Researcher: A phenylalanine on one of the target's helices meets a cluster of the nanobody's aromatic rings. The target is a CheY-like response regulator receiver domain from Salinibacter.

Target sequence: MAHLKGKLQNAMQTESTSGDSAGQPALPSILFVEDDRETQFLIKEMMEGTCEVVSAGSAEEALEVLSKRFGGEPPDLFLMDIRLPGSRSGAELLHLLQDFGLAEEVPAVALTTYAGPGDREALLEEGFDEYVSKPFSREELSRAIDQVLSGASPARE

Starting nanobody, numbered sequentially along its chain: DVQLVESGGGLVQAGGSLRLSCAASGFTLSDADMYWGRQAPGKGREWVSFIMYSGGFTAYASSVKGRFTISRDNAKNTLYLQMNNLKPEDTALYYCAKLTFVNVKRIFSWGQGTQVTVSS

Here is the predicted structure of the unmutated complex.
């Protein structure tokens, strides 16, 4: 938790001094799994200067990105649309990542149209640390990301 | 009825190779995520290798990476595990498993297994 928290704080410092690149640590990385290109662009734009967002359009592409881009190491955060086209939901992808040891101590945030109290409990039981309902604002997304990177998790209620 | 029948196990000296087969029936192999797993005597079950339903992604446990290769032949509906440079630590009952998600929960269908014994 302290490692991830320190990384987020450094990213925010970096954005505040965007013209100063000397000695700045890398931004926290997000693997964003979302098939809709407009949503991919929106999230990248919302997080510009705060996080490095790497997108994948499917569960298969997400696994390939982890292998190639991250060298088999996890990102700082998973952001997953629950509904993906084809055969694998975001929850099912999270379970596979857990099997491979790629989700240990990495917060996962669900992006979902399911927003009722029972839906939240189900997502938390599947291993997500927080969720963001569609449609969402920049503030809502940033708050959820900040919450999980700071180590606060509602999963223990 | 899902049925998985493993074969190709046996006794082999350290440094040797074996190829395991898993004949699948009751489903189309290319529609399912598949695992190879193993269980050594007196130990818990561990995963060994994974192939995604699309065939576009494979993964390996760190203990076997670089030595084992998962593959499949969709025409024969058969999954394979090529095991090279075998070590005594690889001695285990090896089985294949079909992964199915039901309400996002993992449900495994297991084969009976094939014994691999690696002598030093």
């Amino acid at each position: 938790m302290a490692h991830l928290k320190g990384k987020l704080q450094n990213a925010m410092q970096t954005e505040s001094t965007s013209g100063d690149s000397a000695g700045q640590p890398a931004l926290p990385s997000i693997l964003f799994v979302e098939d809709d290109r407009e949503t991919q662009f929106l999230i990248k734009e919302m997080m510009e200067g705060t996080c490095e967002v790497v997108s994948a359009g499917s569960a298969e592409e997400a696994l390939e990105v982890l292998s190639k881009r991250f060298g088999g190491e996890p990102p700082d955060l998973f952001l997953m649309d629950i509904r993906l086209p084809g055969s694998r939901s975001g929850a099912e992808l999270l379970h596979l990542l857990q099997d491979f040891g790629l989700a240990e101590e990495v917060p996962a945030v669900a992006l979902t149209t399911y927003a009722g109290p029972g839906d939240r409990e189900a997502l938390l039981e599947e291993g997500f640390d927080e969720y963001v309902s569609k449609p969402f604002s920049r503030e809502e997304l940033s708050r959820a990301i900040d919450q999980v990177l700071s180590g606060a998790s509602p999963a223990r209620e | 009825d899902v049925q998985l029948v493993e074969s190709g196990g046996g006794l082999v000296q350290a440094g040797g190779s074996l190829r395991l087969s898993c004949a699948a029936s009751g489903f189309t192999l290319s529609d399912a995520d598949m695992y190879w797993g193993r269980q050594a005597p007196g130990k818990g079950r561990e995963w060994v290798s994974f192939i995604m339903y699309s065939g576009g992604f494979t993964a390996y446990a760190s203990s076997v990476k670089g030595r084992f290769t998962i593959s499949r032949d969709n025409a024969k509906n058969t999954l394979y595990l090529q095991m090279n440079n075998l070590k005594p630590e690889d001695t285990a009952l090896y089985y294949c498993a079909k992964l199915t998600f039901v309400n996002v929960k993992r449900i495994f269908s297991w084969g009976q297994g094939t014994q691999v014994t690696v002598s030093s």

Modeller: That residue is the target's F100. All structures and binding effects here are computed predictions, not experimental findings.

Researcher: How does D33->T + Y53->R compare with the starting nanobody, our first parent?

Modeller: It probably underperforms by a wide margin. In the parent, D33 in CDR1 forms a salt bridge with target R88, while Y53 in CDR2 rests against that arginine and hydrogen-bonds to target S87. The variant has no reliable pose, but removing an acid and adding a positive charge beside an arginine seems unfavorable.

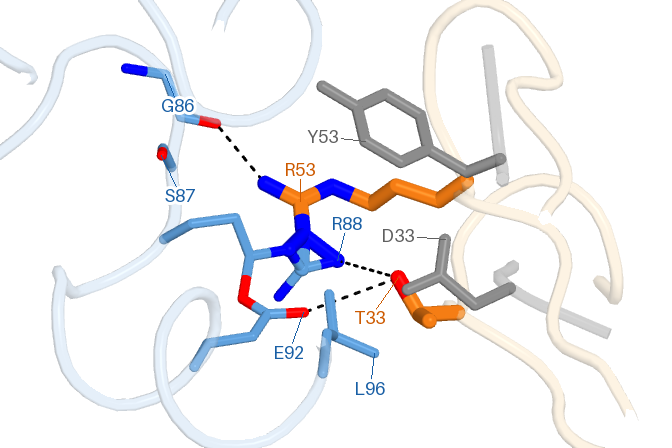
D33->T + Y53->R near target G86, S87, R88, E92 and L96, with old side chains gray, new ones orange and target residues blue. Dashes in these pictures mark polar contacts in a single prediction; the discussion ignores those that don't recur across predictions.

Researcher: Is D33->Y + F50->Q a gain, a loss or neutral?

Modeller: A large predicted loss. The acid facing target R88 goes again, and a polar amide replaces the CDR2 ring lying against target L96 and F100. The new contacts are uncertain, and either substitution could be responsible.

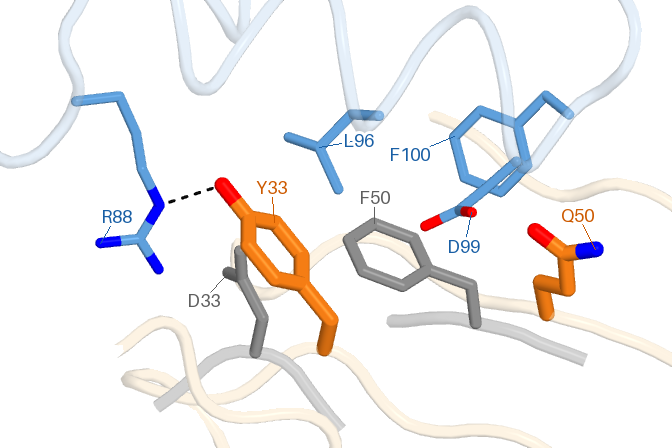
D33->Y + F50->Q with target R88, L96, D99 and F100.

Researcher: Is F50->S + R106->K likely to strengthen binding?

Modeller: No, it is predicted to weaken it. Serine offers little of F50's hydrophobic surface. In CDR3, R106 pairs with target D99 and hydrogen-bonds to the backbone of target H95; lysine keeps the charge but changes the geometry. Without a dependable pose, both explanations remain tentative.

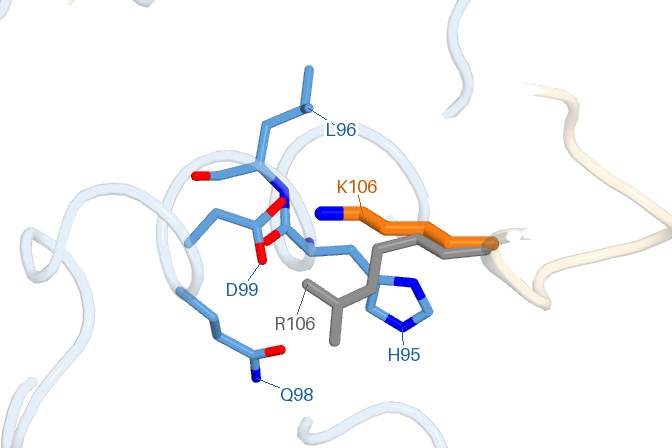
R106->K, overlaid on the parent's pose, near target H95, L96, Q98 and D99.

Researcher: Does Y35->K give the target a stronger partner?

Modeller: No, a weaker one is expected. Y35 in CDR1 touches target F100 and hydrogen-bonds to target D99. Lysine might seem suited to that acid, but the variant cannot be placed confidently. Perhaps a charge sits poorly beside the phenylalanine.

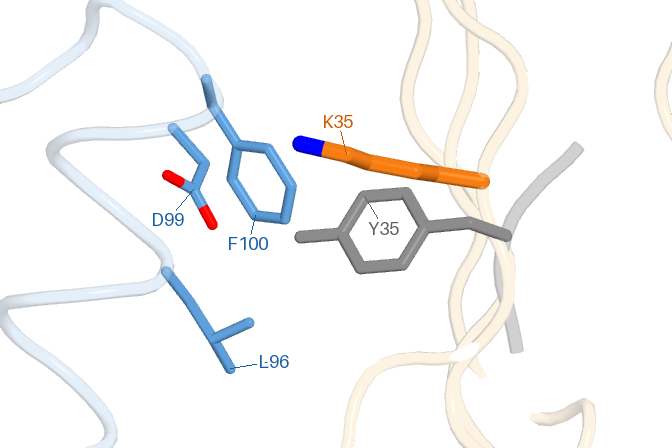
Y35->K beside target L96, D99 and F100.

Researcher: How does V104->D compare with the parent?

Modeller: It probably matches it, so valine stays. This CDR3 position retains its contact with target E92 and its backbone hydrogen bond to target H95. Aspartate adds a hydrogen bond to target S89, but repulsion from the target's nearby E92 and E126 may cancel the benefit.

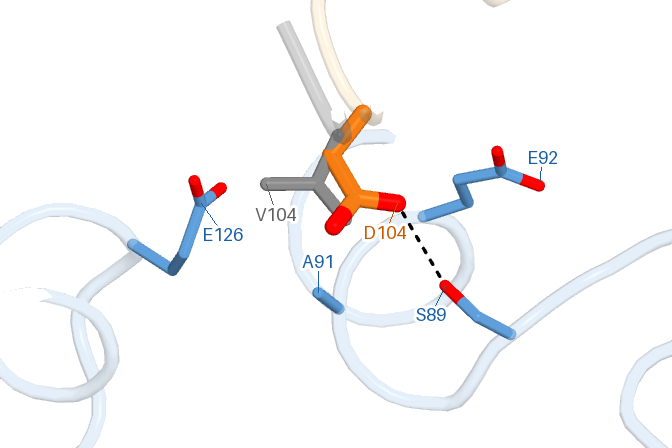
V104->D among target S89, A91, E92 and E126.

Researcher: How would you label A59->I + F101->I?

Modeller: Neutral in the predictions, and neither is kept. In CDR2, I59 keeps alanine's contact with target F100 and also reaches target L102. In CDR3, F101 lies across target R88, E92, H95 and L96, whereas I101 only grazes E92. Binder R106 also loses hold of H95. The gain and losses may offset each other.

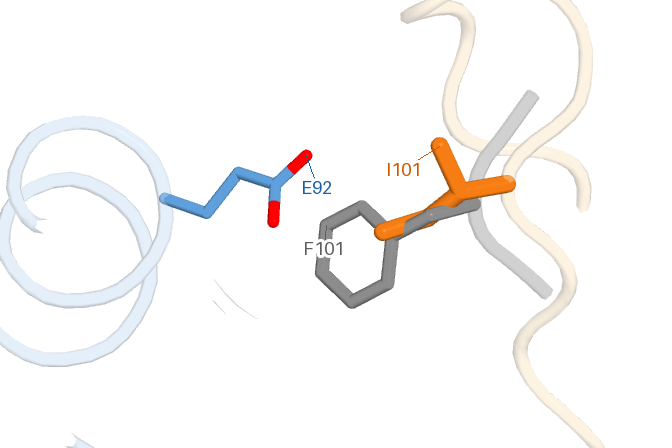
F101->I near target E92, with the parent overlaid on the new pose.

Researcher: Is F108->H likely to strengthen binding?

Modeller: Yes, that is the prediction, and this design becomes the parent. Neither side chain at this CDR3 position touches the target steadily. Elsewhere, binder L99 meets target F100, and binder F57 trades F100 for target L102. Hydrogen bonds from binder Y35 to target D99 and from binder R106 to the target's H95 backbone disappear. These mixed changes don't clearly explain the improvement.

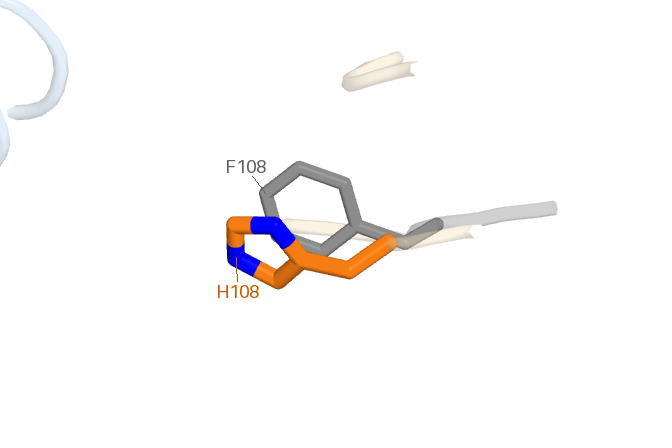
F108->H, with no target residue close enough to draw.

Researcher: Does F50->M + R106->S make a stronger partner?

Modeller: No, a weaker one, as modelled. M50 still touches target L96 and F100, but S106 offers target D99 only a hydrogen bond in place of a salt bridge. Binder H108 also bonds to D99, while binder F101 loses target H95. The missing charge is a plausible cause, though this design doesn't isolate it.

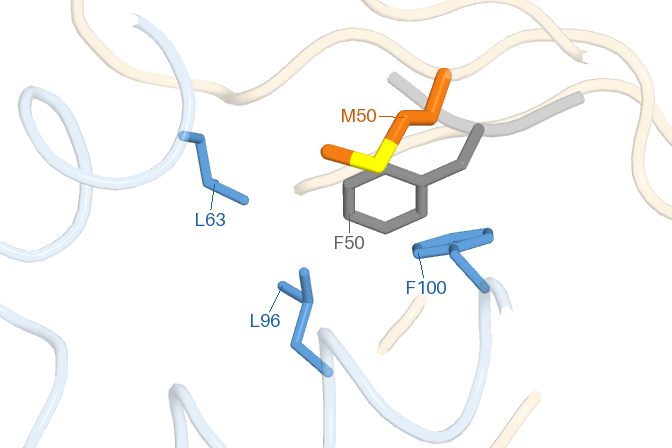
F50->M with target L63, L96 and F100.

Researcher: How does Y35->L fare against the parent?

Modeller: It probably falls far short. The tyrosine lies against target F100, and the leucine variant has no trustworthy pose. Since lysine also does poorly, I infer that this position favors an aromatic ring, and hydrophobicity alone is insufficient.

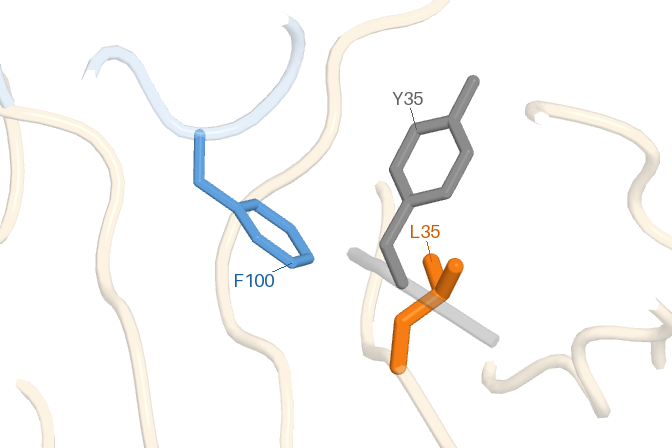
Y35->L next to target F100.

Researcher: Gain, loss or neutral for L99->V + R106->K?

Modeller: A large computed loss, with the binding arrangement unresolved. In CDR3, the shorter valine may not reach target F100 as leucine does, and lysine may fit target H95 and D99 less well than arginine. Their shares can't be separated here.

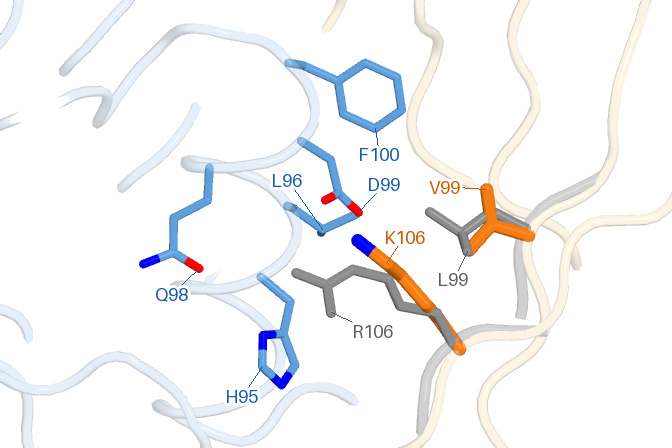
L99->V + R106->K, overlaid on the parent's pose, near target H95, D99 and F100.

Researcher: Should M52->L + I107->V strengthen binding?

Modeller: Yes, it is expected to, and both carry forward. In CDR2, M52 touches target E60 and L63, while leucine here keeps only L63. Position 107 in CDR3 has no stable contact before or after. The less flexible leucine may suit its hydrophobic neighbor, but the contacts credit neither substitution.

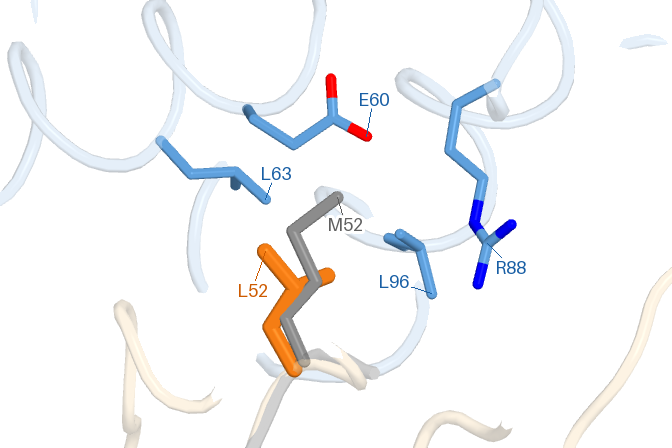
M52->L among target E60, L63, R88 and L96.

Researcher: Would D33->V give the target a stronger partner?

Modeller: No, a weaker one is predicted. Valine exchanges the salt bridge with target R88 for contact with target L96, and the pose shifts. Binder F50 leaves L96, and binder L52 moves there from target L63. The new contacts apparently don't repay the lost charge pair.

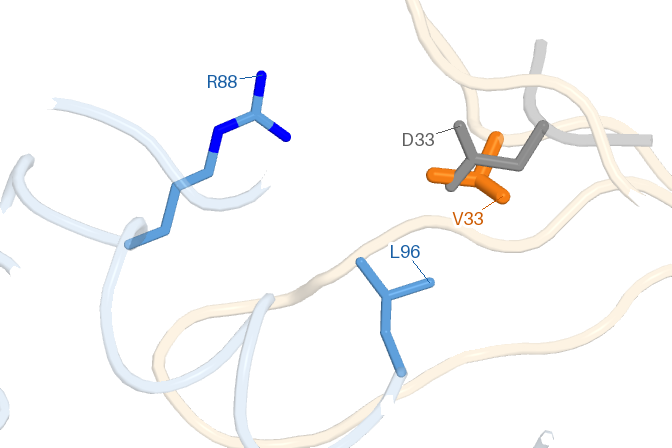
D33->V with target R88 and L96.

Researcher: How does R106->K alone compare with the parent?

Modeller: It probably underperforms. Lysine preserves the salt bridge with target D99 and still touches target H95, but lacks the hydrogen bond that arginine makes to H95 in this parent. Arginine's broad guanidinium group seems better able to engage both.

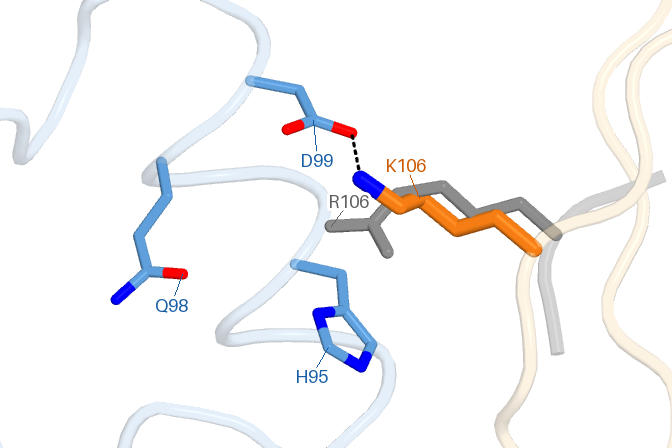
R106->K beside target H95, Q98 and D99.

Researcher: Is S54->T a gain, a loss or neutral?

Modeller: A predicted gain, making this the new parent. Serine at this CDR2 position has no lasting target contact, and threonine just brushes target E60, while binder Y53 loses its hydrogen bond to target S87. The branched side chain might steady the loop, but the contacts explain little.

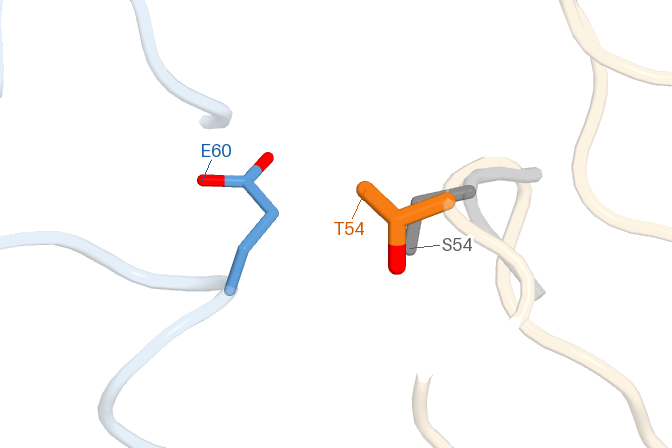
S54->T near target E60.

Researcher: Is R106->Y likely to strengthen binding?

Modeller: No, modelled binding is much weaker. Tyrosine still touches target H95 but loses the hydrogen bond to it and the salt bridge with target D99. Binder F101 and V104 also lose target R88 and E92, respectively, suggesting that arginine helps anchor CDR3.

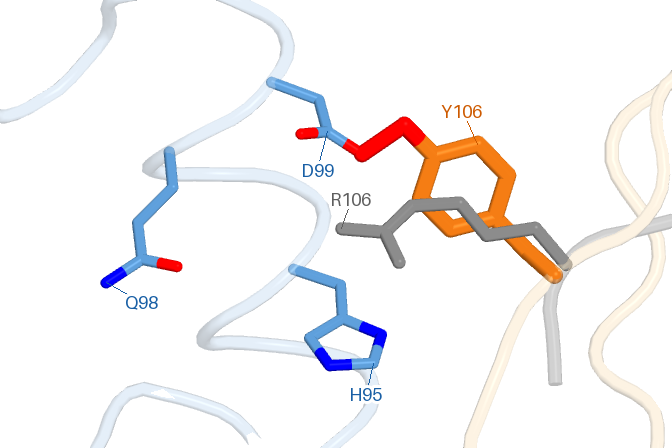
R106->Y with target H95, Q98 and D99.

Researcher: Does D33->W make a stronger partner?

Modeller: No, a far weaker one is expected, and no convincing pose emerges. Tryptophan cannot replace the salt bridge with target R88, and its bulk may crowd the site, which could explain a larger setback than valine's.

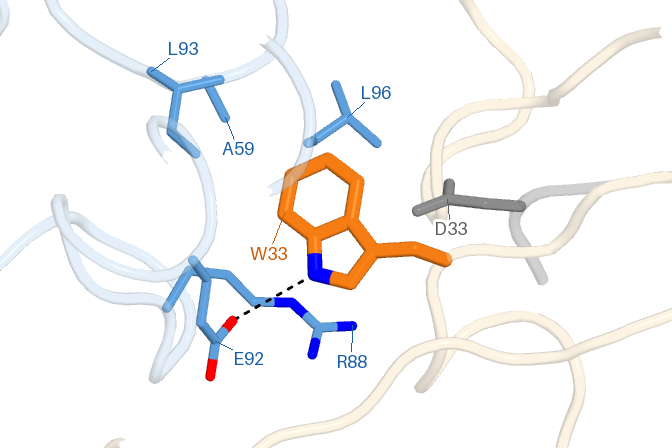
D33->W among target A59, R88, E92, L93 and L96.

Researcher: Which design is best overall?

Modeller: The one carrying M52->L + S54->T + I107->V + F108->H. It is predicted to be far better than the start, with a confidently modelled interface.

Its sequence: DVQLVESGGGLVQAGGSLRLSCAASGFTLSDADMYWGRQAPGKGREWVSFILYTGGFTAYASSVKGRFTISRDNAKNTLYLQMNNLKPEDTALYYCAKLTFVNVKRVHSWGQGTQVTVSS

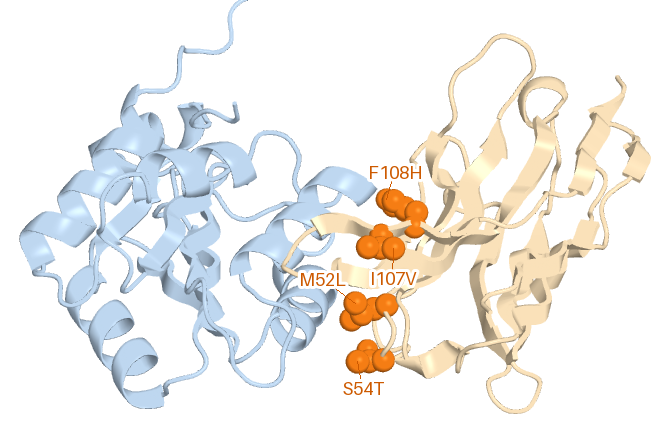
The final complex, with the target pale blue, the binder pale orange and the substituted side chains as orange spheres.

Researcher: What does this target want from a binder?

Modeller: The predictions favor a hydrophobic center flanked by salt bridges. Binder Y35, W47, F50 and L99 surround target F100, binder F50 and F101 cover target L96, and binder L52 and F57 meet target L63. They favor aspartate at binder position 33 for target R88, an aromatic ring at 35, and arginine, even over lysine, at 106 for target D99 and H95.

They disfavor removing either charge or putting lysine or leucine at 35. Polar residues at 50 also look risky, although they appear only in paired substitutions, and an acid at 104, near target E92 and E126, brings no net benefit. The predicted gains come from modest substitutions at or beyond the interface's edge that preserve the aromatic center and both charge pairs.